The target was holo-[acyl-carrier-protein] synthase from Salmonella enteritidis PT4.

Target sequence (residues unprefixed): MAILGLGTDIVEIARIEAVISRSGERLARRVLSDNEWAIWETHQQPVRFLAKRFAVKEAAAKAFGTGIRNGLAFNQFEVFNDELGKPRLRLWGEALTLAEKLGVAHMHVTLADERHYACATVILES

Starting antibody Fv (heavy chain H: and light chain L:, each numbered sequentially): VH: EVQLVQSGAEVKKPGESLKISCKGSGYKFTSFWIAWVRQMPGKGLEWMGMIYSLDGDTRYSPSFQGQVTISADKSITTAYLQWSSLKASDTAMYYCARVNEKNHNILDYWGQGTLVTVSS VL: DIVMTQTPLSSPVTLGQPASISCRSSQSLQTSSKINLLSWLQQRPGQPPRLLIYKASDRFSGVPDRFSGSGAGTDFTLKISRVEAEDVGVYYCMQNSQLPYTFGGGTKVEIK

All structures and binding effects described here were computed, and none was measured.

## Variant 1: H:Tyr52

Given H:Tyr52 to Asp, the model expected far weaker binding than for the starting design, which remained the current lead. The tyrosine had rested against Gln45 and Arg48, and the variant had no reliable bound structure. A short carboxylate probably could not replace the ring's packing surface.

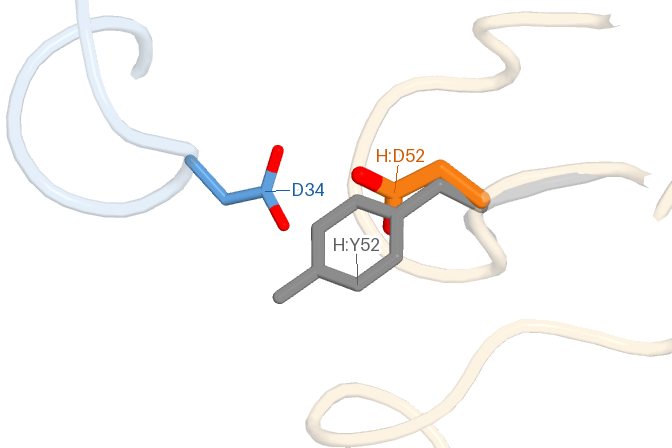
H:Tyr52 to Asp near Asp34, with the old binder overlaid on the new pose (old side chain gray, new orange, target residues blue). These views use one predicted model apiece and draw its polar contacts as dashes; a bond that most other predictions lack is treated as absent in the text.

## Variant 2: H:Trp33, H:Glu101, L:Ser61

After H:Trp33 to Ser, H:Glu101 to Thr and L:Ser61 to Arg, predicted binding was far worse than the current lead's, and placement was uncertain. H:Trp33 had covered Gln44 and Gln45, while H:Glu101 had hydrogen-bonded to His43 and the Gln44 backbone. L:Ser61 had made no stable contact, so the heavy-chain substitutions were the likelier causes.

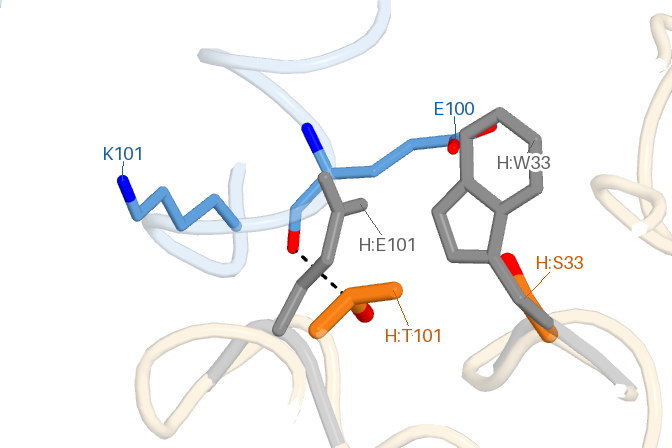
H:Glu101 to Thr and H:Trp33 to Ser, with the old binder overlaid on the new pose near target Glu100 and Lys101.

## Variant 3: H:Tyr52, H:Glu101, L:Lys34

With H:Tyr52 to Asp, H:Glu101 to Gly and L:Lys34 to Gly, modelled binding trailed far behind the current lead's, and no dependable pose emerged. H:Asp52 alone had caused a large drop, so the glycines could not be judged.

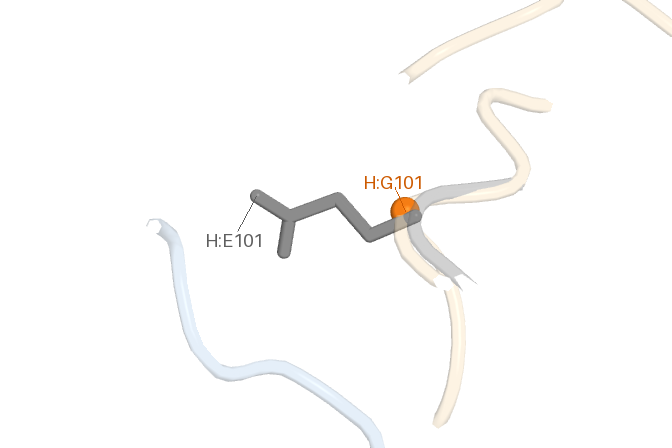
H:Glu101 to Gly, with the old binder overlaid on the new pose.

## Variant 4: H:Tyr52, H:Asp55, H:His104

When H:Tyr52 to His, H:Asp55 to Thr and H:His104 to Val were introduced, predicted binding held steady, and the current lead stood. H:His52 both packed against and hydrogen-bonded to Gln45, suggesting that another ring could serve here. H:Thr55 kept the hydrogen bonds to Gln45 and Arg115 but exchanged the Arg48 salt bridge for packing. H:Val104 only grazed Ala38 and Thr42, whereas histidine had lain against Ala38 and Ile39.

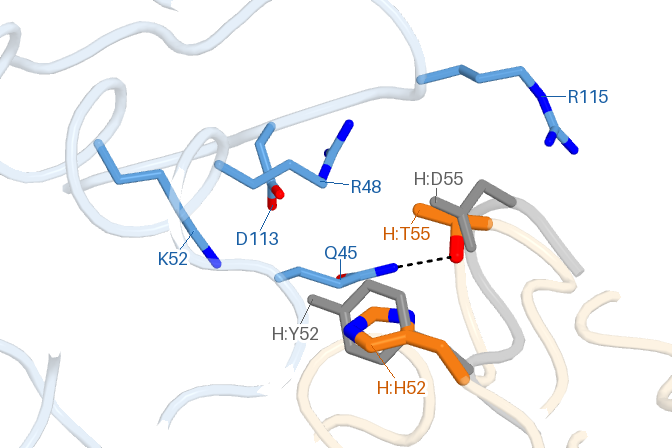
H:Asp55 to Thr and H:Tyr52 to His, with Gln45, Arg48 and Arg115.

## Variant 5: H:Leu54

With H:Leu54 to Lys, computed affinity increased slightly, and this variant became the current lead. Leucine had lain against acidic Asp113 and Glu114, whereas lysine formed a salt bridge with Asp113, a plausible gain from matching charge. Nearby, H:Tyr52 and H:Asp55 lost their Arg48 contacts, which may have limited the benefit.

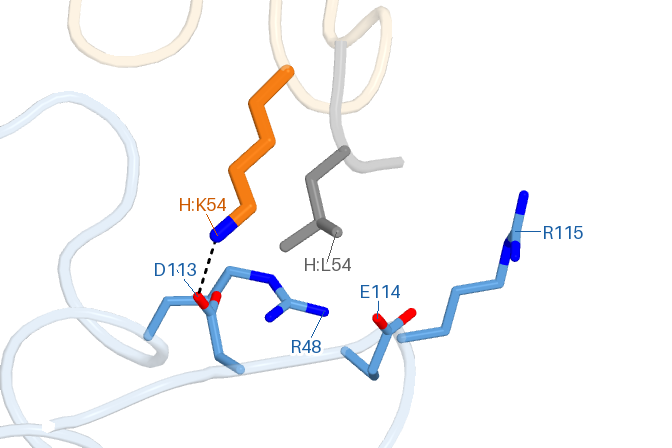
H:Leu54 to Lys, with Arg48, Asp113, Glu114 and Arg115.

## Variant 6: H:His104, H:Asn105

Applying H:His104 to Ile and H:Asn105 to Ser sent predicted binding up slightly, and both were carried forward. Isoleucine kept the packing against hydrophobic Ile39, but the pair gave up hydrogen bonds to Ala38 and Thr42. Elsewhere, L:Leu37 settled against Thr42 and L:Leu99 against Gln44. These mixed changes did not clearly explain the gain.

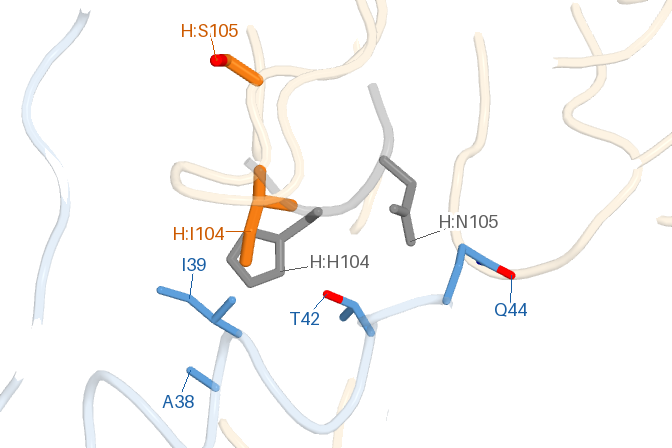
H:His104 to Ile and H:Asn105 to Ser, with Ala38, Ile39 and Thr42.

## Variant 7: H:Glu101, L:Ser33

Given H:Glu101 to Ala and L:Ser33 to Phe, the model expected greatly diminished binding and could not place the binder reliably. Alanine probably lacked the reach to engage His43 and Gln44, while phenylalanine lacked serine's hydroxyl for bonding to Glu41. Either could have been responsible.

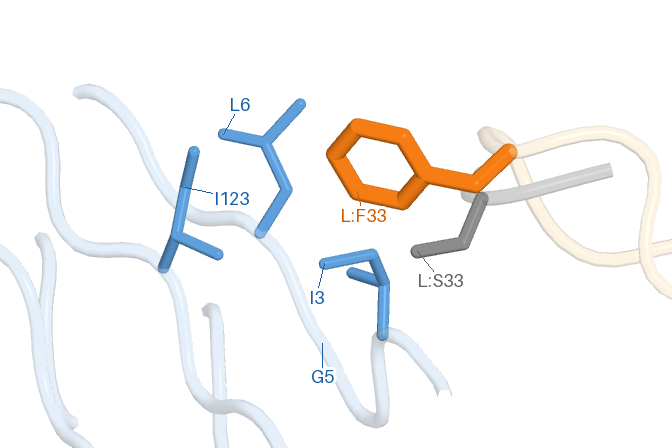
L:Ser33 to Phe, with the old binder overlaid on the new pose near Ile3, Gly5, Leu6 and Ile123.

## Variant 8: H:Asn100, H:Glu101, L:Leu37

After H:Asn100 to Gln, H:Glu101 to Ala and L:Leu37 to Ile, predicted binding was far worse than the current lead's, again without a trustworthy pose. H:Asn100 had made no lasting contact, and L:Leu37 had touched Thr42. Every variant that shortened H:Glu101 had fared badly, implicating its hold on His43 and Gln44, although none changed it alone.

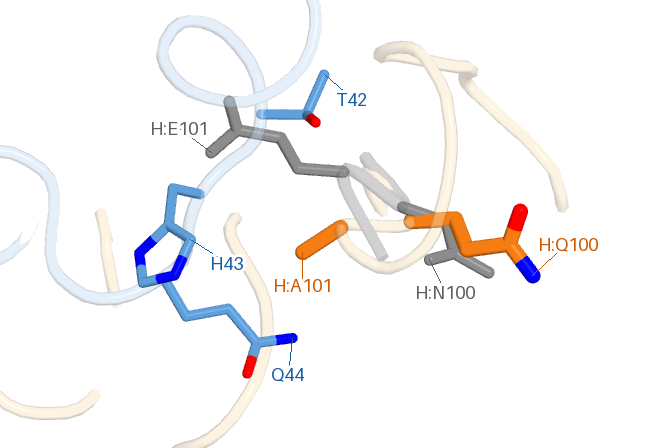
H:Glu101 to Ala and H:Asn100 to Gln, with the old binder overlaid on the new pose near Thr42, His43 and Gln44.

## Variant 9: H:Lys102, H:Ile104, L:Ser32

With H:Lys102 to Glu, H:Ile104 back to His and L:Ser32 to Lys, modelled binding surpassed that of the current lead, which this variant replaced. H:Glu102 kept the Asn81 contact and added a salt bridge with Arg53, which lysine would tend to repel. H:His104 regained Ala38, while L:Lys32 gave up a hydrogen bond to Glu41. The first heavy-chain loop also engaged Leu84 and Gly85 through H:Tyr27, H:Lys28 and H:Ser31. The charge reversal was a plausible contributor, but it was not isolated.

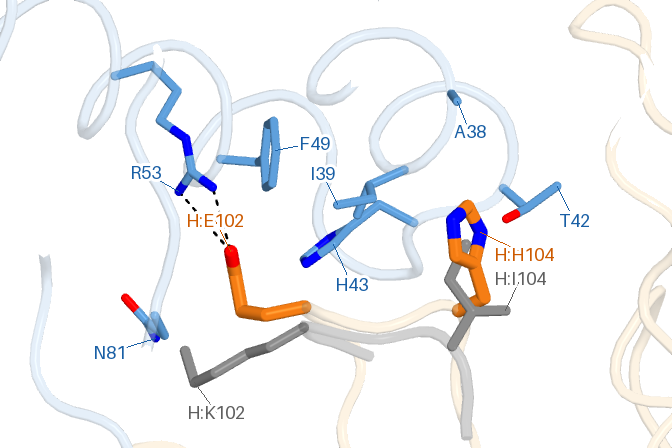
H:Lys102 to Glu and H:Ile104 to His, with Ala38, Ile39, Arg53 and Asn81.

## Variant 10: H:Trp33

When H:Trp33 to Asn was introduced into the current lead, predicted binding declined slightly. The broad indole had covered Gln44 and Gln45, whereas asparagine made no persistent contact. H:Met50 came to rest against Gln44, perhaps cushioning the loss.

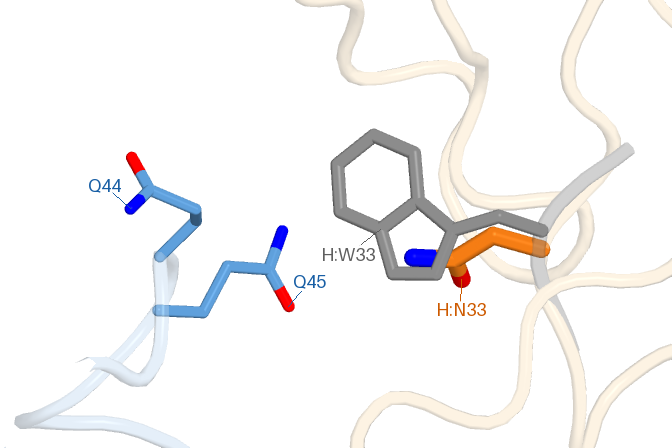
H:Trp33 to Asn, with Gln44 and Gln45.

## Variant 11: L:Ser33

With L:Ser33 to Arg, computed affinity roughly matched that of the current lead, which was retained. Arginine lost serine's hydrogen bonds to Glu41 but kept Ala38, lay along Trp37 and formed a salt bridge with Asp34. The exchange appeared to be about even.

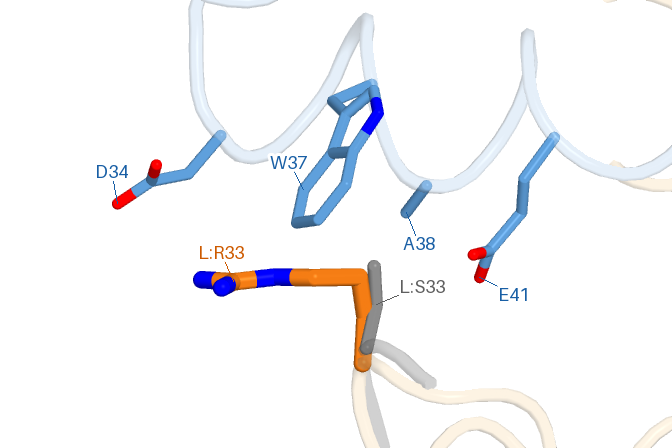
L:Ser33 to Arg, with Asp34, Trp37, Ala38 and Glu41.

## Variant 12: L:Ser33

Applying L:Ser33 to Asn sent predicted binding down. The Glu41 hydrogen bonds disappeared again, along with the Ala38 packing. Asparagine touched Trp37 and bonded to the Asp34 backbone, which apparently compensated less well than arginine's charge pairing.

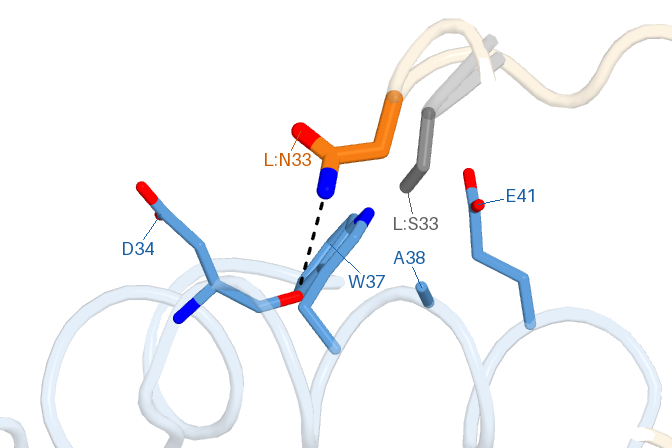
L:Ser33 to Asn, with Asp34, Trp37, Ala38 and Glu41.

## Variant 13: H:Lys28, L:Ser33, L:Tyr101

Given H:Lys28 to Ser, L:Ser33 to Leu and L:Tyr101 to Phe, the model expected diminished binding. H:Ser28 preserved the backbone-to-backbone bond with Leu84, and L:Phe101 lost only a marginal Gln44 contact. L:Leu33 packed against Trp37 and Ala38 without replacing the Glu41 hydrogen bonds, making it the likeliest cause, though an unproven one.

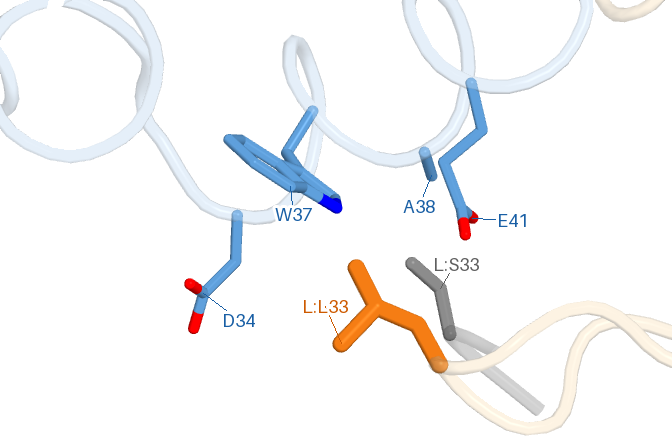
L:Ser33 to Leu, with Asp34, Trp37, Ala38 and Glu41.

## Variant 14: H:Glu102, L:Ser97

After H:Glu102 to Leu and L:Ser97 to Asn, predicted binding was worse than the current lead's. Leucine contacted Phe49 and Asn81 but forfeited the Arg53 salt bridge. Since L:Asn97 merely brushed Thr42, as serine had, the result suggested that negative charge served better than hydrophobic packing beside Arg53.

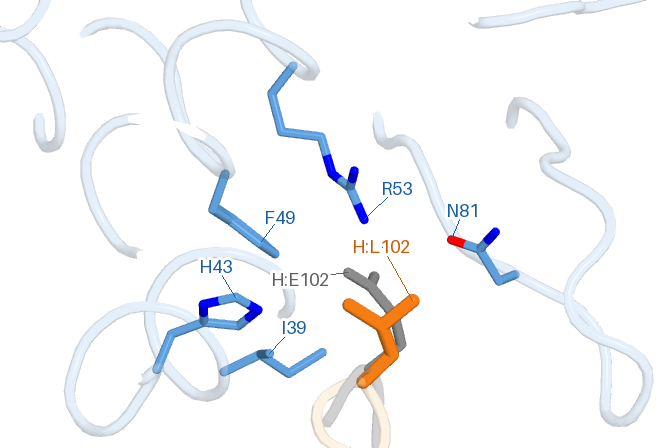
H:Glu102 to Leu, with Phe49, Arg53 and Asn81.

## Variant 15: L:Leu99

Modelled binding by the L:Leu99 to Thr variant resembled that of the current lead, which stayed in place. The smaller threonine scarcely reached Gln44, where leucine had packed. H:Met50 gained contact with that residue and may have compensated.

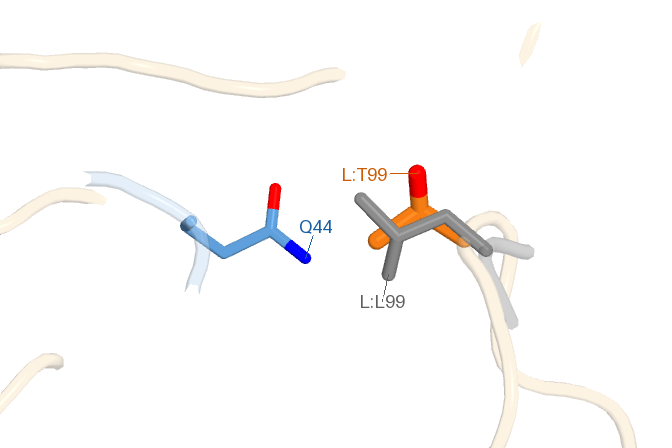
L:Leu99 to Thr, with Gln44.

## Variant 16: H:Tyr27

When H:Tyr27 to Val was introduced, predicted binding declined. Valine lost the ring's contact with Leu84, and the hydrogen bonds from H:Lys28 and H:Ser31 to the Leu84 and Gly85 backbone also vanished. H:Phe29 gained packing there, apparently too little to compensate. The tyrosine may have helped align the two loops.

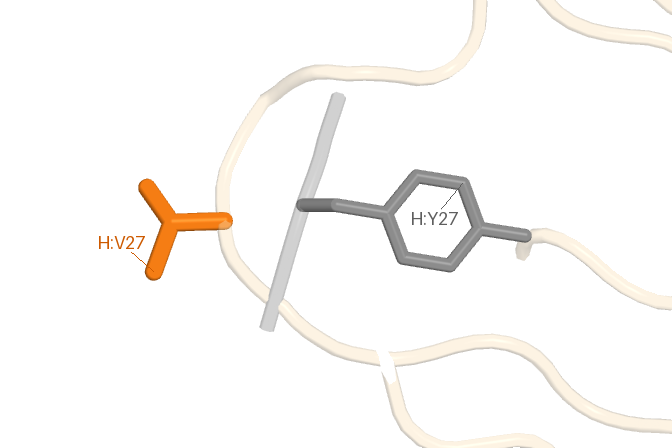
H:Tyr27 to Val, with the old binder overlaid on the new pose.

## Variant 17: L:Leu99

With L:Leu99 to Ser, computed affinity was about level with the current lead's, and the substitution was not kept. Serine lost the Gln44 contact, and H:Met50 again filled in. Together with the threonine result, this suggested that the leucine was dispensable.

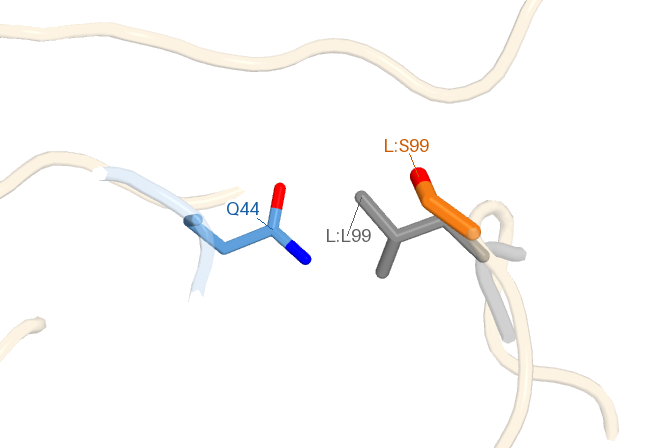
L:Leu99 to Ser, with Gln44.

## Variant 18: H:Glu101, L:Ser97

Applying H:Glu101 to Gln and L:Ser97 to Tyr left predicted binding flat, and neither was adopted. Glutamine lost the His43 hydrogen bond but still packed against His43 and Gln44 and bonded to the Gln44 backbone. L:Tyr97, like serine, only skimmed Thr42. The length and polarity of H:Glu101 therefore seemed more important than its charge.

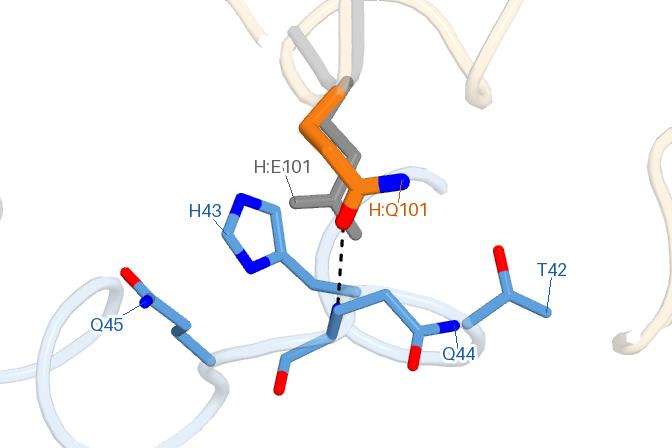
H:Glu101 to Gln, with Thr42, His43, Gln44 and Gln45.

## Variant 19: H:Asp55

Given H:Asp55 to Leu, the model expected essentially unaltered binding, and the current lead remained. Leucine traded the Gln45 hydrogen bond for packing against Arg48 and Arg115, and its backbone bonded to Arg115. As with threonine earlier, an acid appeared unnecessary here.

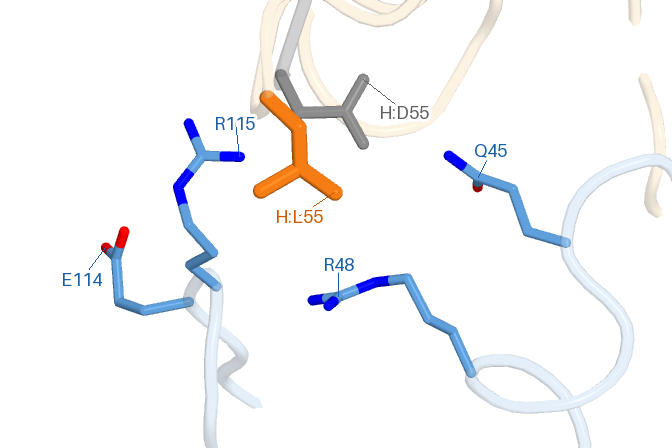
H:Asp55 to Leu, with Gln45, Arg48, Glu114 and Arg115.

## What the predictions favored

Variant 9 was the best overall, with predicted binding far better than the start's and a confidently modelled interface. It carried H:Leu54 to Lys, H:Lys102 to Glu, H:Asn105 to Ser and L:Ser32 to Lys.

Final sequence: VH: EVQLVQSGAEVKKPGESLKISCKGSGYKFTSFWIAWVRQMPGKGLEWMGMIYSKDGDTRYSPSFQGQVTISADKSITTAYLQWSSLKASDTAMYYCARVNEENHSILDYWGQGTLVTVSS VL: DIVMTQTPLSSPVTLGQPASISCRSSQSLQTKSKINLLSWLQQRPGQPPRLLIYKASDRFSGVPDRFSGSGAGTDFTLKISRVEAEDVGVYYCMQNSQLPYTFGGGTKVEIK

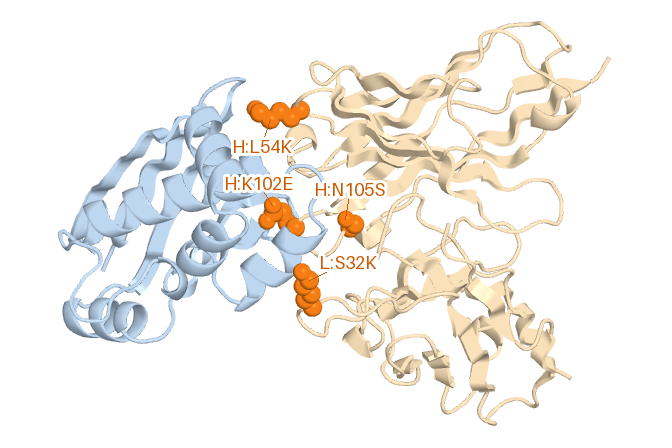
The final complex, with the target pale blue, the binder pale orange and side chains that differ from the start as orange spheres.

The modelled interface centered on the target's His43, Gln44 and Gln45. There the predictions favored a long polar side chain at H:101 (Glu or Gln), a ring at H:52 (Tyr or His) and, more mildly, Trp at H:33. H:Asp57 and H:Arg59 added hydrogen bonds but were never varied.

Around this center, they favored Lys at H:54 beside Asp113, Glu at H:102 facing Arg53, and Tyr at H:27 against Leu84. At L:33, either Ser bonded to Glu41 or Arg paired with Asp34 served, while H:55 and L:99 tolerated varied side chains.

The predictions argued against Asp at H:52, Val at H:27 and Asn at L:33. On evidence from combined substitutions only, they also disfavored short residues at H:101 and hydrophobic ones at H:102 or L:33.